# Fitting an antibody to a helical surface of the TNT 1-94 Pol polyprotein

A phenylalanine projects from a helix of the target, meeting the antibody where its heavy chain (HC) and light chain (LC) come together. The target is a segment of the retrovirus-related Pol polyprotein from transposon TNT 1-94, from rosids, and the binder is an antibody Fv.

Target sequence: MKKKYQGTTRAKRQQLQLLRSEFETLRMKSGELVTDYFSQTMAIVNKMRIHDNKTEDVTIVEKILRSMTPKFNFVVCSIGKSNDIDELSIDELQSSLLIHEHKINKQGK

Starting binder: VH: EVQLVQSGAEVKKPGESLKISCKGSGYSITIGSIGWVRQMPGKGLEWMGFILPKYSVINYAPSFQGQVTISADKSISTAYLQWSSLKASDTAMYYCARITAPGDVSFIDSWGQGTLVTVSS VL: DIQMTQSPSSLSASVGDRVTITCRASQSVIDDLAWYQQKPGKAPKLLIYAADNLESGVPSRFSGSGSGTDFTLTISSLQPEDFATYYCQQSLLSPLTFGQGTKVEIK

Co-folded model of the target and the binder:
């Protein structure tokens, strides 16, 4: 009984460590769509939450901001302006990035 | 009144370290982002990179990646630009800049007074 | 990198003259273009943002126009305090890049 619970707890902790590593290494690829990057990121976050990990939205936002391809760098610069008293939500960040992506892709098309 | 107040002029020798500062006065640097701009003697303006202090996000222009360190201390509303080992080619005026974007267009709405860094043997 | 090319590199003008400075981007920057004024020994100062928006407190003799790759800063009637170096700057794509500057001098 005691060893079985300890083995299960250890295996869950090791899996959570692997998920955290995957989260930290995931970056937006060149040519990748914002929606696809967000889907991959949230899939990892949801798996971490299954292991009773309560990753805060601010941590997810910080990771996404660090992981953008260079063509989004100045959207990243501008996002902090509107959030002097409120936390930026994941949805607000995605919306801002999608608007900028459309602006750039319209130029390229 | 929003101001960016930079640390004073520096005279250094090659190989020495340096950390210059940019303090937000009349506002907190957690509002928006702070960029750094180099101007070599008699030359134009060069973008070095920025920090978004609220989220601790740092980005470097490619030519400055690995050459300098950008950081901030939110508790004292201060951003930093740092060299571990100065070169004579680092002789320049350095400006900090507040970046704002009231729409989907970023621009610099406030500049620090500049910090002159002179690196000579 | 997006290259920003200003024309002319320098000009001489008299008080009261209409002055036009152009800025050309190597690829479209849409309207993500700002203009700055820098006087000797001073930090730059914002004049125009988003191609044609006048910053608060900047005299109305300054105006910006253009979109895409071609932009113009106009000073309708040059004043003594306008003798300075002017820079355009794009902010659409990293790295942020400045034009090489246009020095406006007294004739």
């Amino acid at each position: 009984m005691k060893k079985k619970y300890q083995g299960t707890t250890r295996a869950k902790r090791q899996q959570l460590q692997l998920l955290r590593s995957e989260f930290e290494t995931l970056r937006m690829k060149s040519g990748e769509l914002v929606t696809d990057y967000f889907s991959q990121t949230m899939a990892i976050v949801n798996k971490m939450r299954i292991h009773d990990n309560k990753t805060e939205d601010v941590t997810i936002v910080e990771k996404i901001l660090r992981s953008m391809t260079p063509k989004f760098n100045f959207v990243v610069c501008s996002i902090g302006k509107s959030n002097d008293i409120d936390e930026l939500s994941i949805d607000e960040l995605q919306s801002s990035l999608l608007i900028h992506e459309h602006k750039i892709n319209k130029q390229g098309k | 009144e929003v101001q960016l107040v930079q640390s004073g002029a520096e005279v250094k020798k090659p190989g020495e370290s340096l950390k210059i500062s940019c303090k937000g006065s009349g506002y907190s640097i957690t509002i928006g982002s702070i960029g750094w701009v180099r101007q070599m003697p008699g030359k134009g303006l060069e973008w070095m990179g920025f920090i978004l202090p609220k989220y601790s996000v740092i980005n470097y222009a490619p030519s400055f990646q690995g050459q300098v360190t950008i950081s901030a201390d939110k508790s004292i509303s201060t951003a930093y630009l740092q060299w571990s080992s100065l070169k004579a080619s680092d002789t320049a005026m350095y400006y900090c800049a507040r970046i704002t974007a009231p729409g989907d267009v970023s621009f610099i709405d406030s500049w620090g007074q500049g910090t002159l860094v002179t690196v000579s043997s | 990198d997006i290259q920003m090319t200003q024309s002319p590199s320098s000009l001489s003008a008299s008080v009261g003259d209409r002055v036009t400075i152009t800025c050309r981007a190597s690829q479209s920057v849409i309207d993500d273009l700002a203009w700055y004024q820098q006087k000797p020994g001073k930090a730059p100062k914002l004049l125009i943002y988003a191609a044609d928006n006048l910053e608060s407190g900047v005299p109305s003799r300054f105006s910006g126009s253009g979109s895409g790759t071609d932009f113009t800063l106009t000073i309708s009637s040059l004043q003594p305090e306008d003798f300075a170096t002017y820079y355009c700057q794009q902010s659409l794509l990293s790295p942020l890049t400045f034009g090489q500057g246009t020095k406006v001098e007294i004739k």

All structures and binding effects described here are computed, and would take experiments to confirm. Numbering runs sequentially along each chain, and residues without an HC or LC label belong to the target. Each design is made from, and compared with, the parent sequence, meaning the best so far.

## CDR-H1, CDR-L3 and the neighbours of Phe74

The HC p.Ile31Arg variant roughly matches the parent sequence in predicted affinity. In CDR-H1, isoleucine rests against Asp84, whereas arginine forms a salt bridge with it. Elsewhere, LC Leu93 loses contact with Lys71. The charge pair may only repay the cost of shedding water and ordering a long side chain, and the edit is not kept.

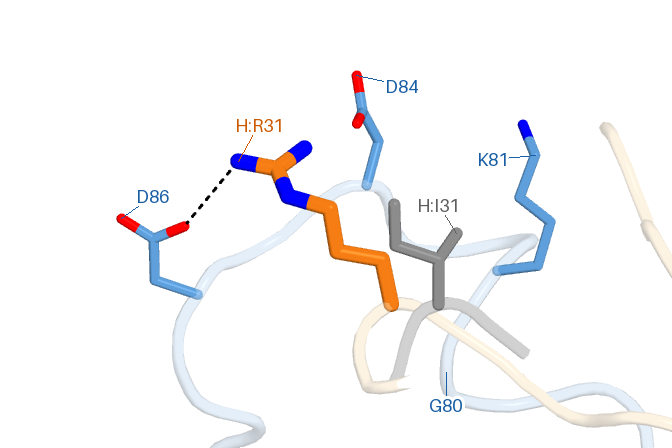
HC p.Ile31Arg near Gly80, Lys81, Asp84 and Asp86, with the old side chain gray, the new one orange and target residues blue. Here and below, any dashes link polar atoms that lie close in one sampled model; a bond that most other predictions lack is treated as absent in the text.

LC p.Leu96Trp is a probable impairment to modelled binding. This CDR-L3 leucine lies against Phe74, and with tryptophan the antibody cannot be placed reliably. The double ring may be too bulky, though there are no dependable new contacts to check. Leucine stays.

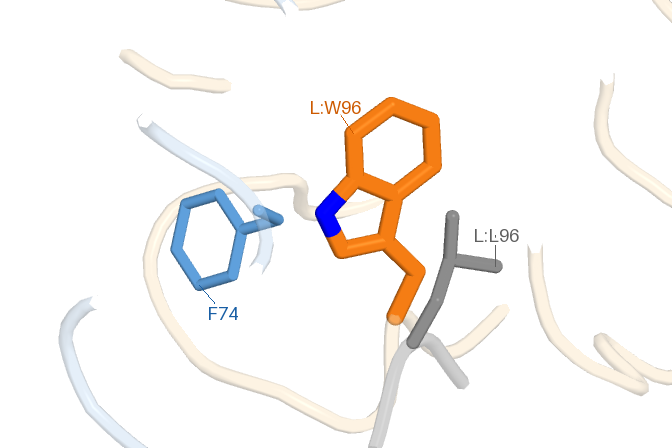
LC p.Leu96Trp beside target Phe74.

The sequence containing LC p.Pro95Gly is predicted to bind about as tightly as the parent sequence. The CDR-L3 proline has no consistent target contact, and glycine only grazes Phe74. LC Leu93 and LC Ser94 lose their packing against Lys71 and Asn73, respectively. A freer backbone apparently offers no net benefit, so proline remains.

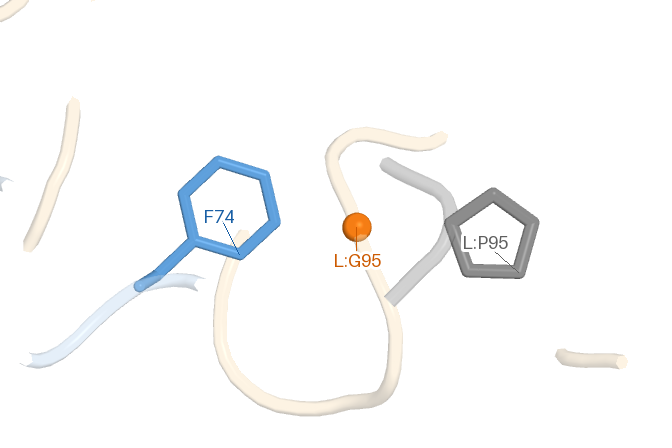
LC p.Pro95Gly beside target Phe74.

After HC p.Gly32Tyr + LC p.Leu96Thr, computed affinity is reduced. The CDR-H1 glycine's backbone hydrogen bond with Gly80 gives way to tyrosine packing against Lys81. Threonine still meets Phe74 but offers less hydrophobic surface than leucine. Either change could be responsible, and neither is carried forward.

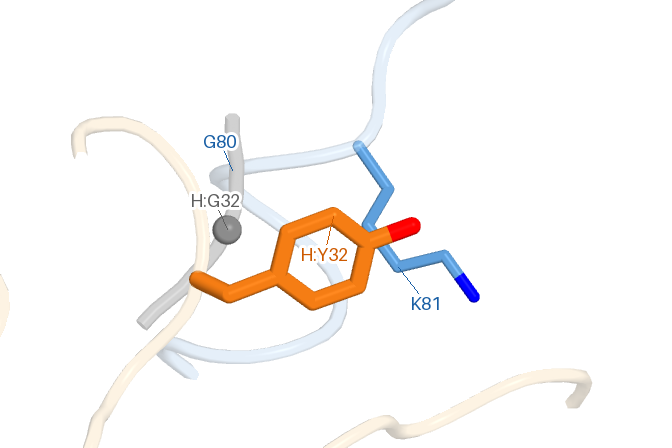
HC p.Gly32Tyr with target Gly80 and Lys81.

## CDR-H2 and the Glu62 helix

For HC p.Leu52Asn + HC p.Ser56Lys, the predicted affinity is improved. Leucine only brushes Leu65, Val76, Cys77 and Gly80, while asparagine settles against Val76. Serine has no regular partner, but the longer, positive lysine reaches Glu62 and forms a salt bridge.

Nearby, HC Tyr55 trades Val58 for Val76, and Cys77 gains contact with HC Ala101 while losing HC Phe50. Closer packing and charge pairing are both plausible causes, so neither edit earns the credit alone. Both enter the parent sequence.

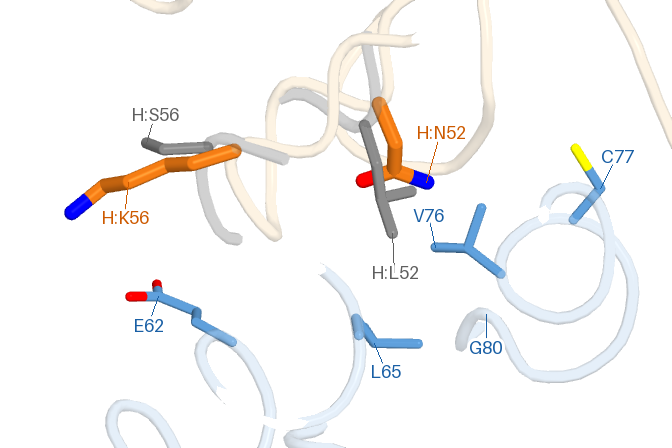
HC p.Leu52Asn + HC p.Ser56Lys with target Glu62, Leu65, Val76, Cys77 and Gly80.

## The CDR3 loops, from Phe74 to Lys103

The LC p.Leu96Tyr variant has greatly decreased predicted affinity relative to the parent sequence. Leucine's packing against Phe74 gives way to a complex with no trustworthy arrangement. Together with tryptophan, this suggests that there is too little room here for a large aromatic ring. The edit is dropped.

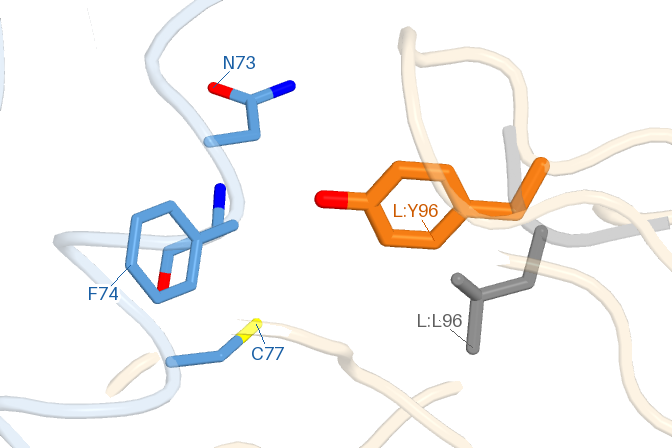
LC p.Leu96Tyr with target Asn73, Phe74 and Cys77.

LC p.Leu92Gln is a probable severe impairment to computed binding. In the parent sequence, this CDR-L3 leucine merely skims Lys71, His100, Lys103 and Gln107, yet glutamine leaves the binding orientation uncertain. Such light contacts do not explain so large an effect. Leucine is retained.

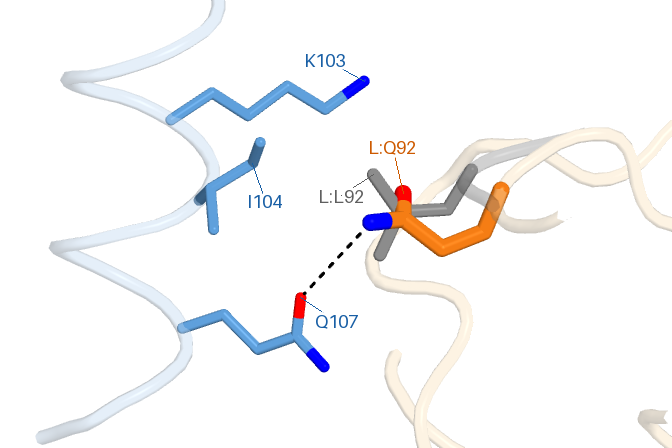
LC p.Leu92Gln with target Lys103, Ile104 and Gln107.

The sequence containing HC p.Asp104Gly is expected to bind more loosely. This CDR-H3 aspartate hydrogen-bonds to His100 and holds Lys103 through a salt bridge and a backbone hydrogen bond. Glycine hardly reaches Lys103. Losing this polar network probably outweighs a new contact between HC Val57 and Val76, and aspartate stays.

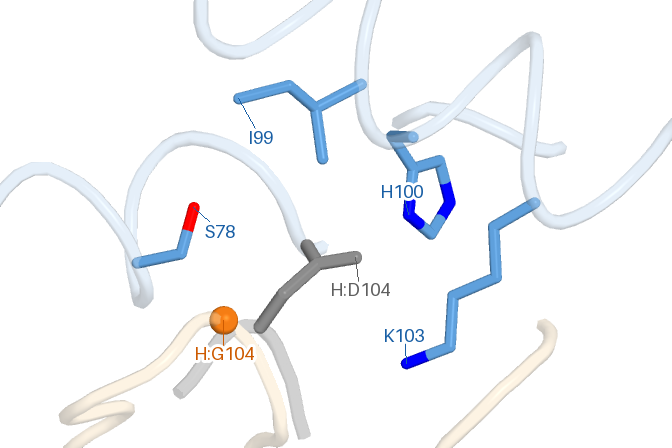
HC p.Asp104Gly with target Ser78, Ile99, His100 and Lys103.

## Around Cys77 and Phe74

After HC p.Ser33Val, modelled affinity is reduced. Valine packs against Val76 and Cys77, which the CDR-H1 serine only brushes. However, HC Tyr55 loses Val76 and HC Asp104 loses its salt bridge to Lys103. The branched side chain may gain local contact at the expense of the wider fit, and it is not kept.

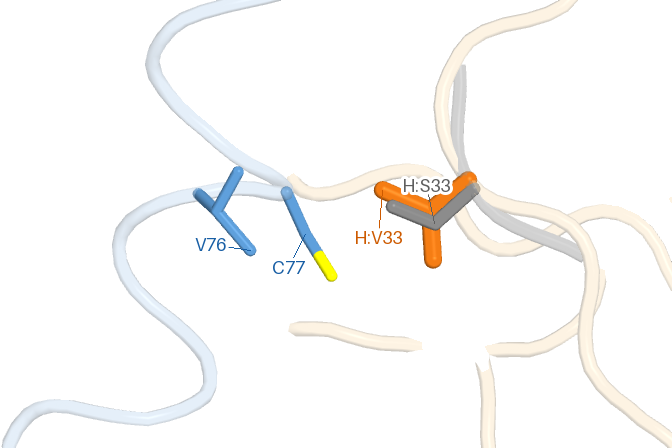
HC p.Ser33Val with target Val76 and Cys77.

For HC p.Ile99Phe, predicted affinity is compromised. The CDR-H3 isoleucine sits against Cys77, whereas phenylalanine just grazes Ser78. HC Ser33 and HC Phe50 pick up Cys77, but HC Ala101 lets go of it, and HC Asn52 and HC Tyr55 leave Val76. The flat ring seems a poor substitute for the branched chain, so isoleucine remains.

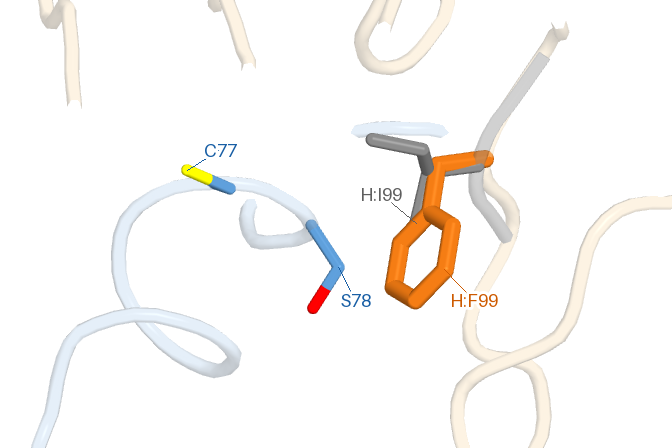
HC p.Ile99Phe with target Cys77 and Ser78.

The LC p.Leu96Val variant shows decreased computed affinity. Like leucine, valine contacts Phe74, but HC Phe50 shifts from that ring to Cys77, which HC Ser33 also engages. HC Asn52 and HC Tyr55 again lose Val76. With larger and smaller replacements both falling short, leucine's particular shape appears to suit this space, and it stays.

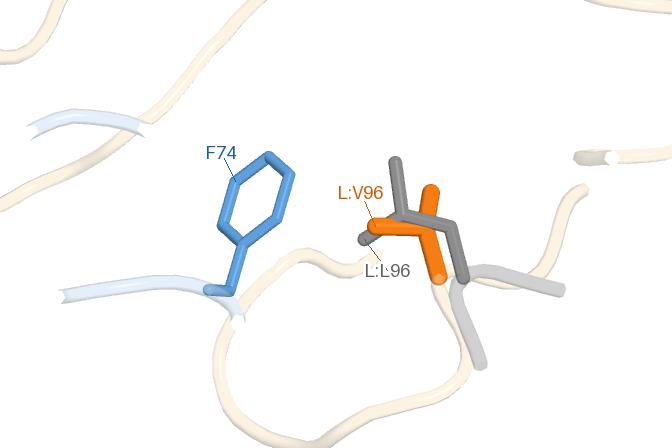
LC p.Leu96Val beside target Phe74.

HC p.Ser106Ala is a probable improvement in modelled binding. In the parent sequence this CDR-H3 serine makes only glancing contact with Phe74 and Cys77, while alanine packs against Phe74. Removing the hydroxyl plausibly gives the ring a more compatible, nonpolar neighbour.

HC Val57 also gains packing against Val76, and HC Asp104 against His100. The salt bridges from HC Lys56 to Glu62 and from HC Asp104 to Lys103 disappear, suggesting that neither is indispensable. The edit joins the parent sequence.

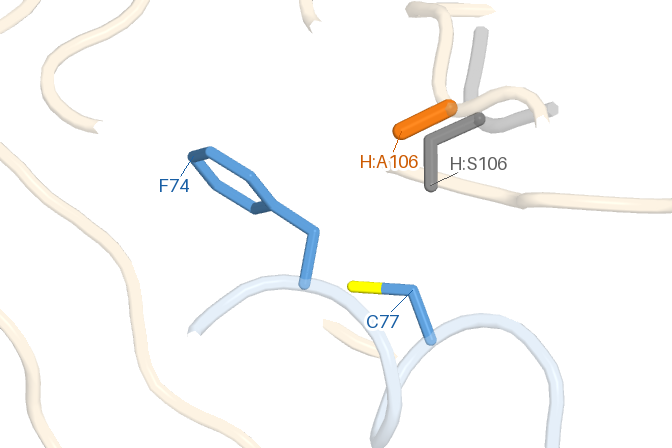
HC p.Ser106Ala with target Phe74 and Cys77.

## Beside Lys71 and Asn73

The sequence containing HC p.Asn59Gly + LC p.Leu93Val is predicted to bind more loosely. In CDR-H2, glycine gives up asparagine's contact with Asn73. In CDR-L3, valine loses leucine's packing against Lys71 and only skims Phe74.

Among other rearrangements, HC Phe50 exchanges Phe74 for Cys77, and HC Lys54 loses a hydrogen bond to the Asn83 backbone. Both edits shorten contacting side chains, so either may be at fault. Neither is kept.

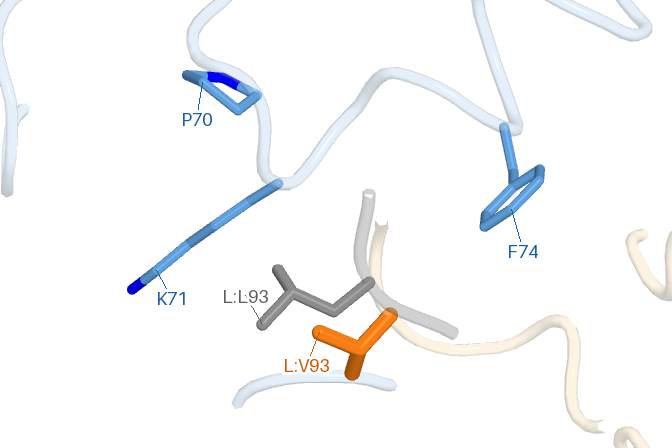
LC p.Leu93Val with target Pro70, Lys71 and Phe74.

After HC p.Asn59Tyr, expected affinity is improved. Tyrosine preserves asparagine's packing against Asn73 and adds a hydrogen bond to the Leu65 backbone. HC Phe50 gains Asn73 and Cys77, and HC Val57 gains Arg66. This position seems to reward reach, with the ring supplying surface and carrying a hydroxyl to a more distant partner. The edit is carried into the parent sequence.

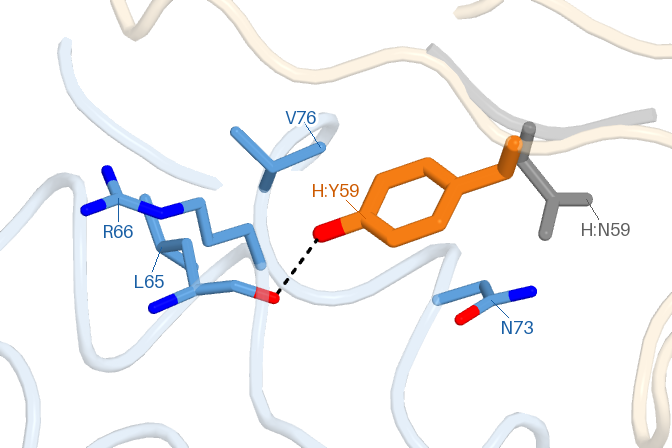
HC p.Asn59Tyr with target Leu65, Arg66, Asn73 and Val76.

## From the Asp84 loop to Cys77

For HC p.Thr30Val + HC p.Ile99Lys, predicted affinity is severely compromised. In CDR-H1, valine rests against Asp84, which threonine scarcely reaches. In CDR-H3, lysine abandons isoleucine's contact with Cys77 and only brushes Ser78.

The whole antibody shifts: HC Phe50 loses Asn73 and Val76, and HC Asn52 moves from Val76 to Cys77 and the Ile79 backbone. Placing a charge in a nonpolar contact is a plausible cause, but the paired edits cannot be separated. Both are discarded.

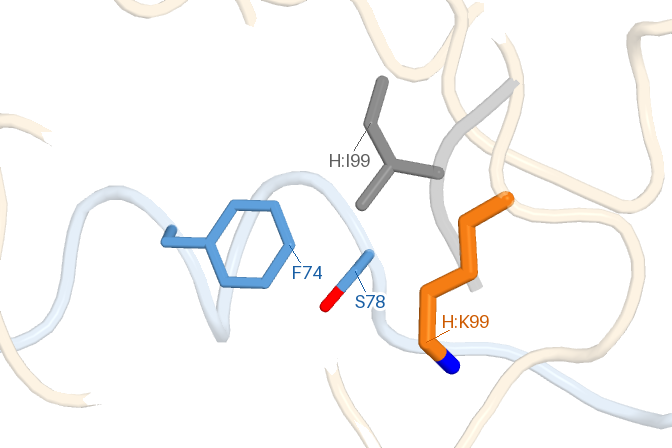
HC p.Ile99Lys with target Phe74 and Ser78, the old binder superimposed on the new pose.

## The interface as a whole

The best design carries HC p.Leu52Asn + HC p.Ser56Lys + HC p.Asn59Tyr + HC p.Ser106Ala. It is predicted to bind far better than the starting antibody, and its interface is modelled with confidence.

Final binder: VH: EVQLVQSGAEVKKPGESLKISCKGSGYSITIGSIGWVRQMPGKGLEWMGFINPKYKVIYYAPSFQGQVTISADKSISTAYLQWSSLKASDTAMYYCARITAPGDVAFIDSWGQGTLVTVSS VL: DIQMTQSPSSLSASVGDRVTITCRASQSVIDDLAWYQQKPGKAPKLLIYAADNLESGVPSRFSGSGSGTDFTLTISSLQPEDFATYYCQQSLLSPLTFGQGTKVEIK

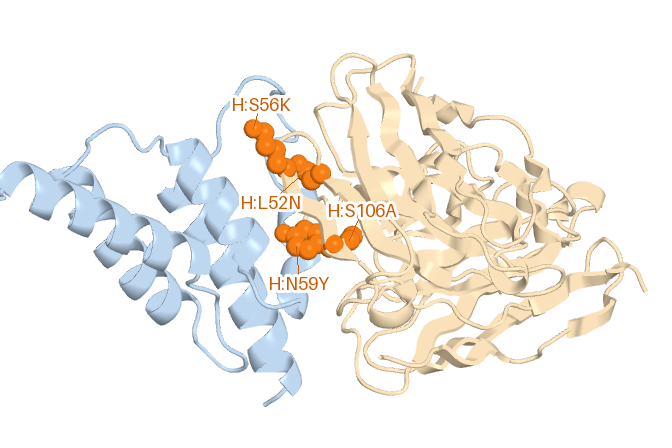
The whole final complex, with the target pale blue, the binder pale orange and side chains that differ from the start as orange spheres.

The predictions favour a closely fitted, nonpolar surround for Phe74, built from HC Trp47, HC Phe50, a small HC Ala106 and a medium-sized LC Leu96. Next to it, Cys77 suits the aliphatic HC Ile99 and HC Ala101, while HC Tyr55 and HC Val57 cover Leu65 and Val76. CDR-H2 also benefits from HC Asn52 and HC Lys56 taken together, and from the long, hydrogen-bonding ring of HC Tyr59. Around His100 and Lys103, the models favour acidic partners, with HC Asp104 supplying hydrogen bonds and LC Asp32 a salt bridge.

The same predictions argue against aromatic or shorter replacements for LC Leu96, a ring or possibly a charge in place of HC Ile99, valine for HC Ser33, glutamine for LC Leu92, and removal of the HC Asp104 side chain. An added salt bridge or local contact does not by itself raise predicted affinity, so each is best judged alongside the packing around Phe74, Val76 and Cys77.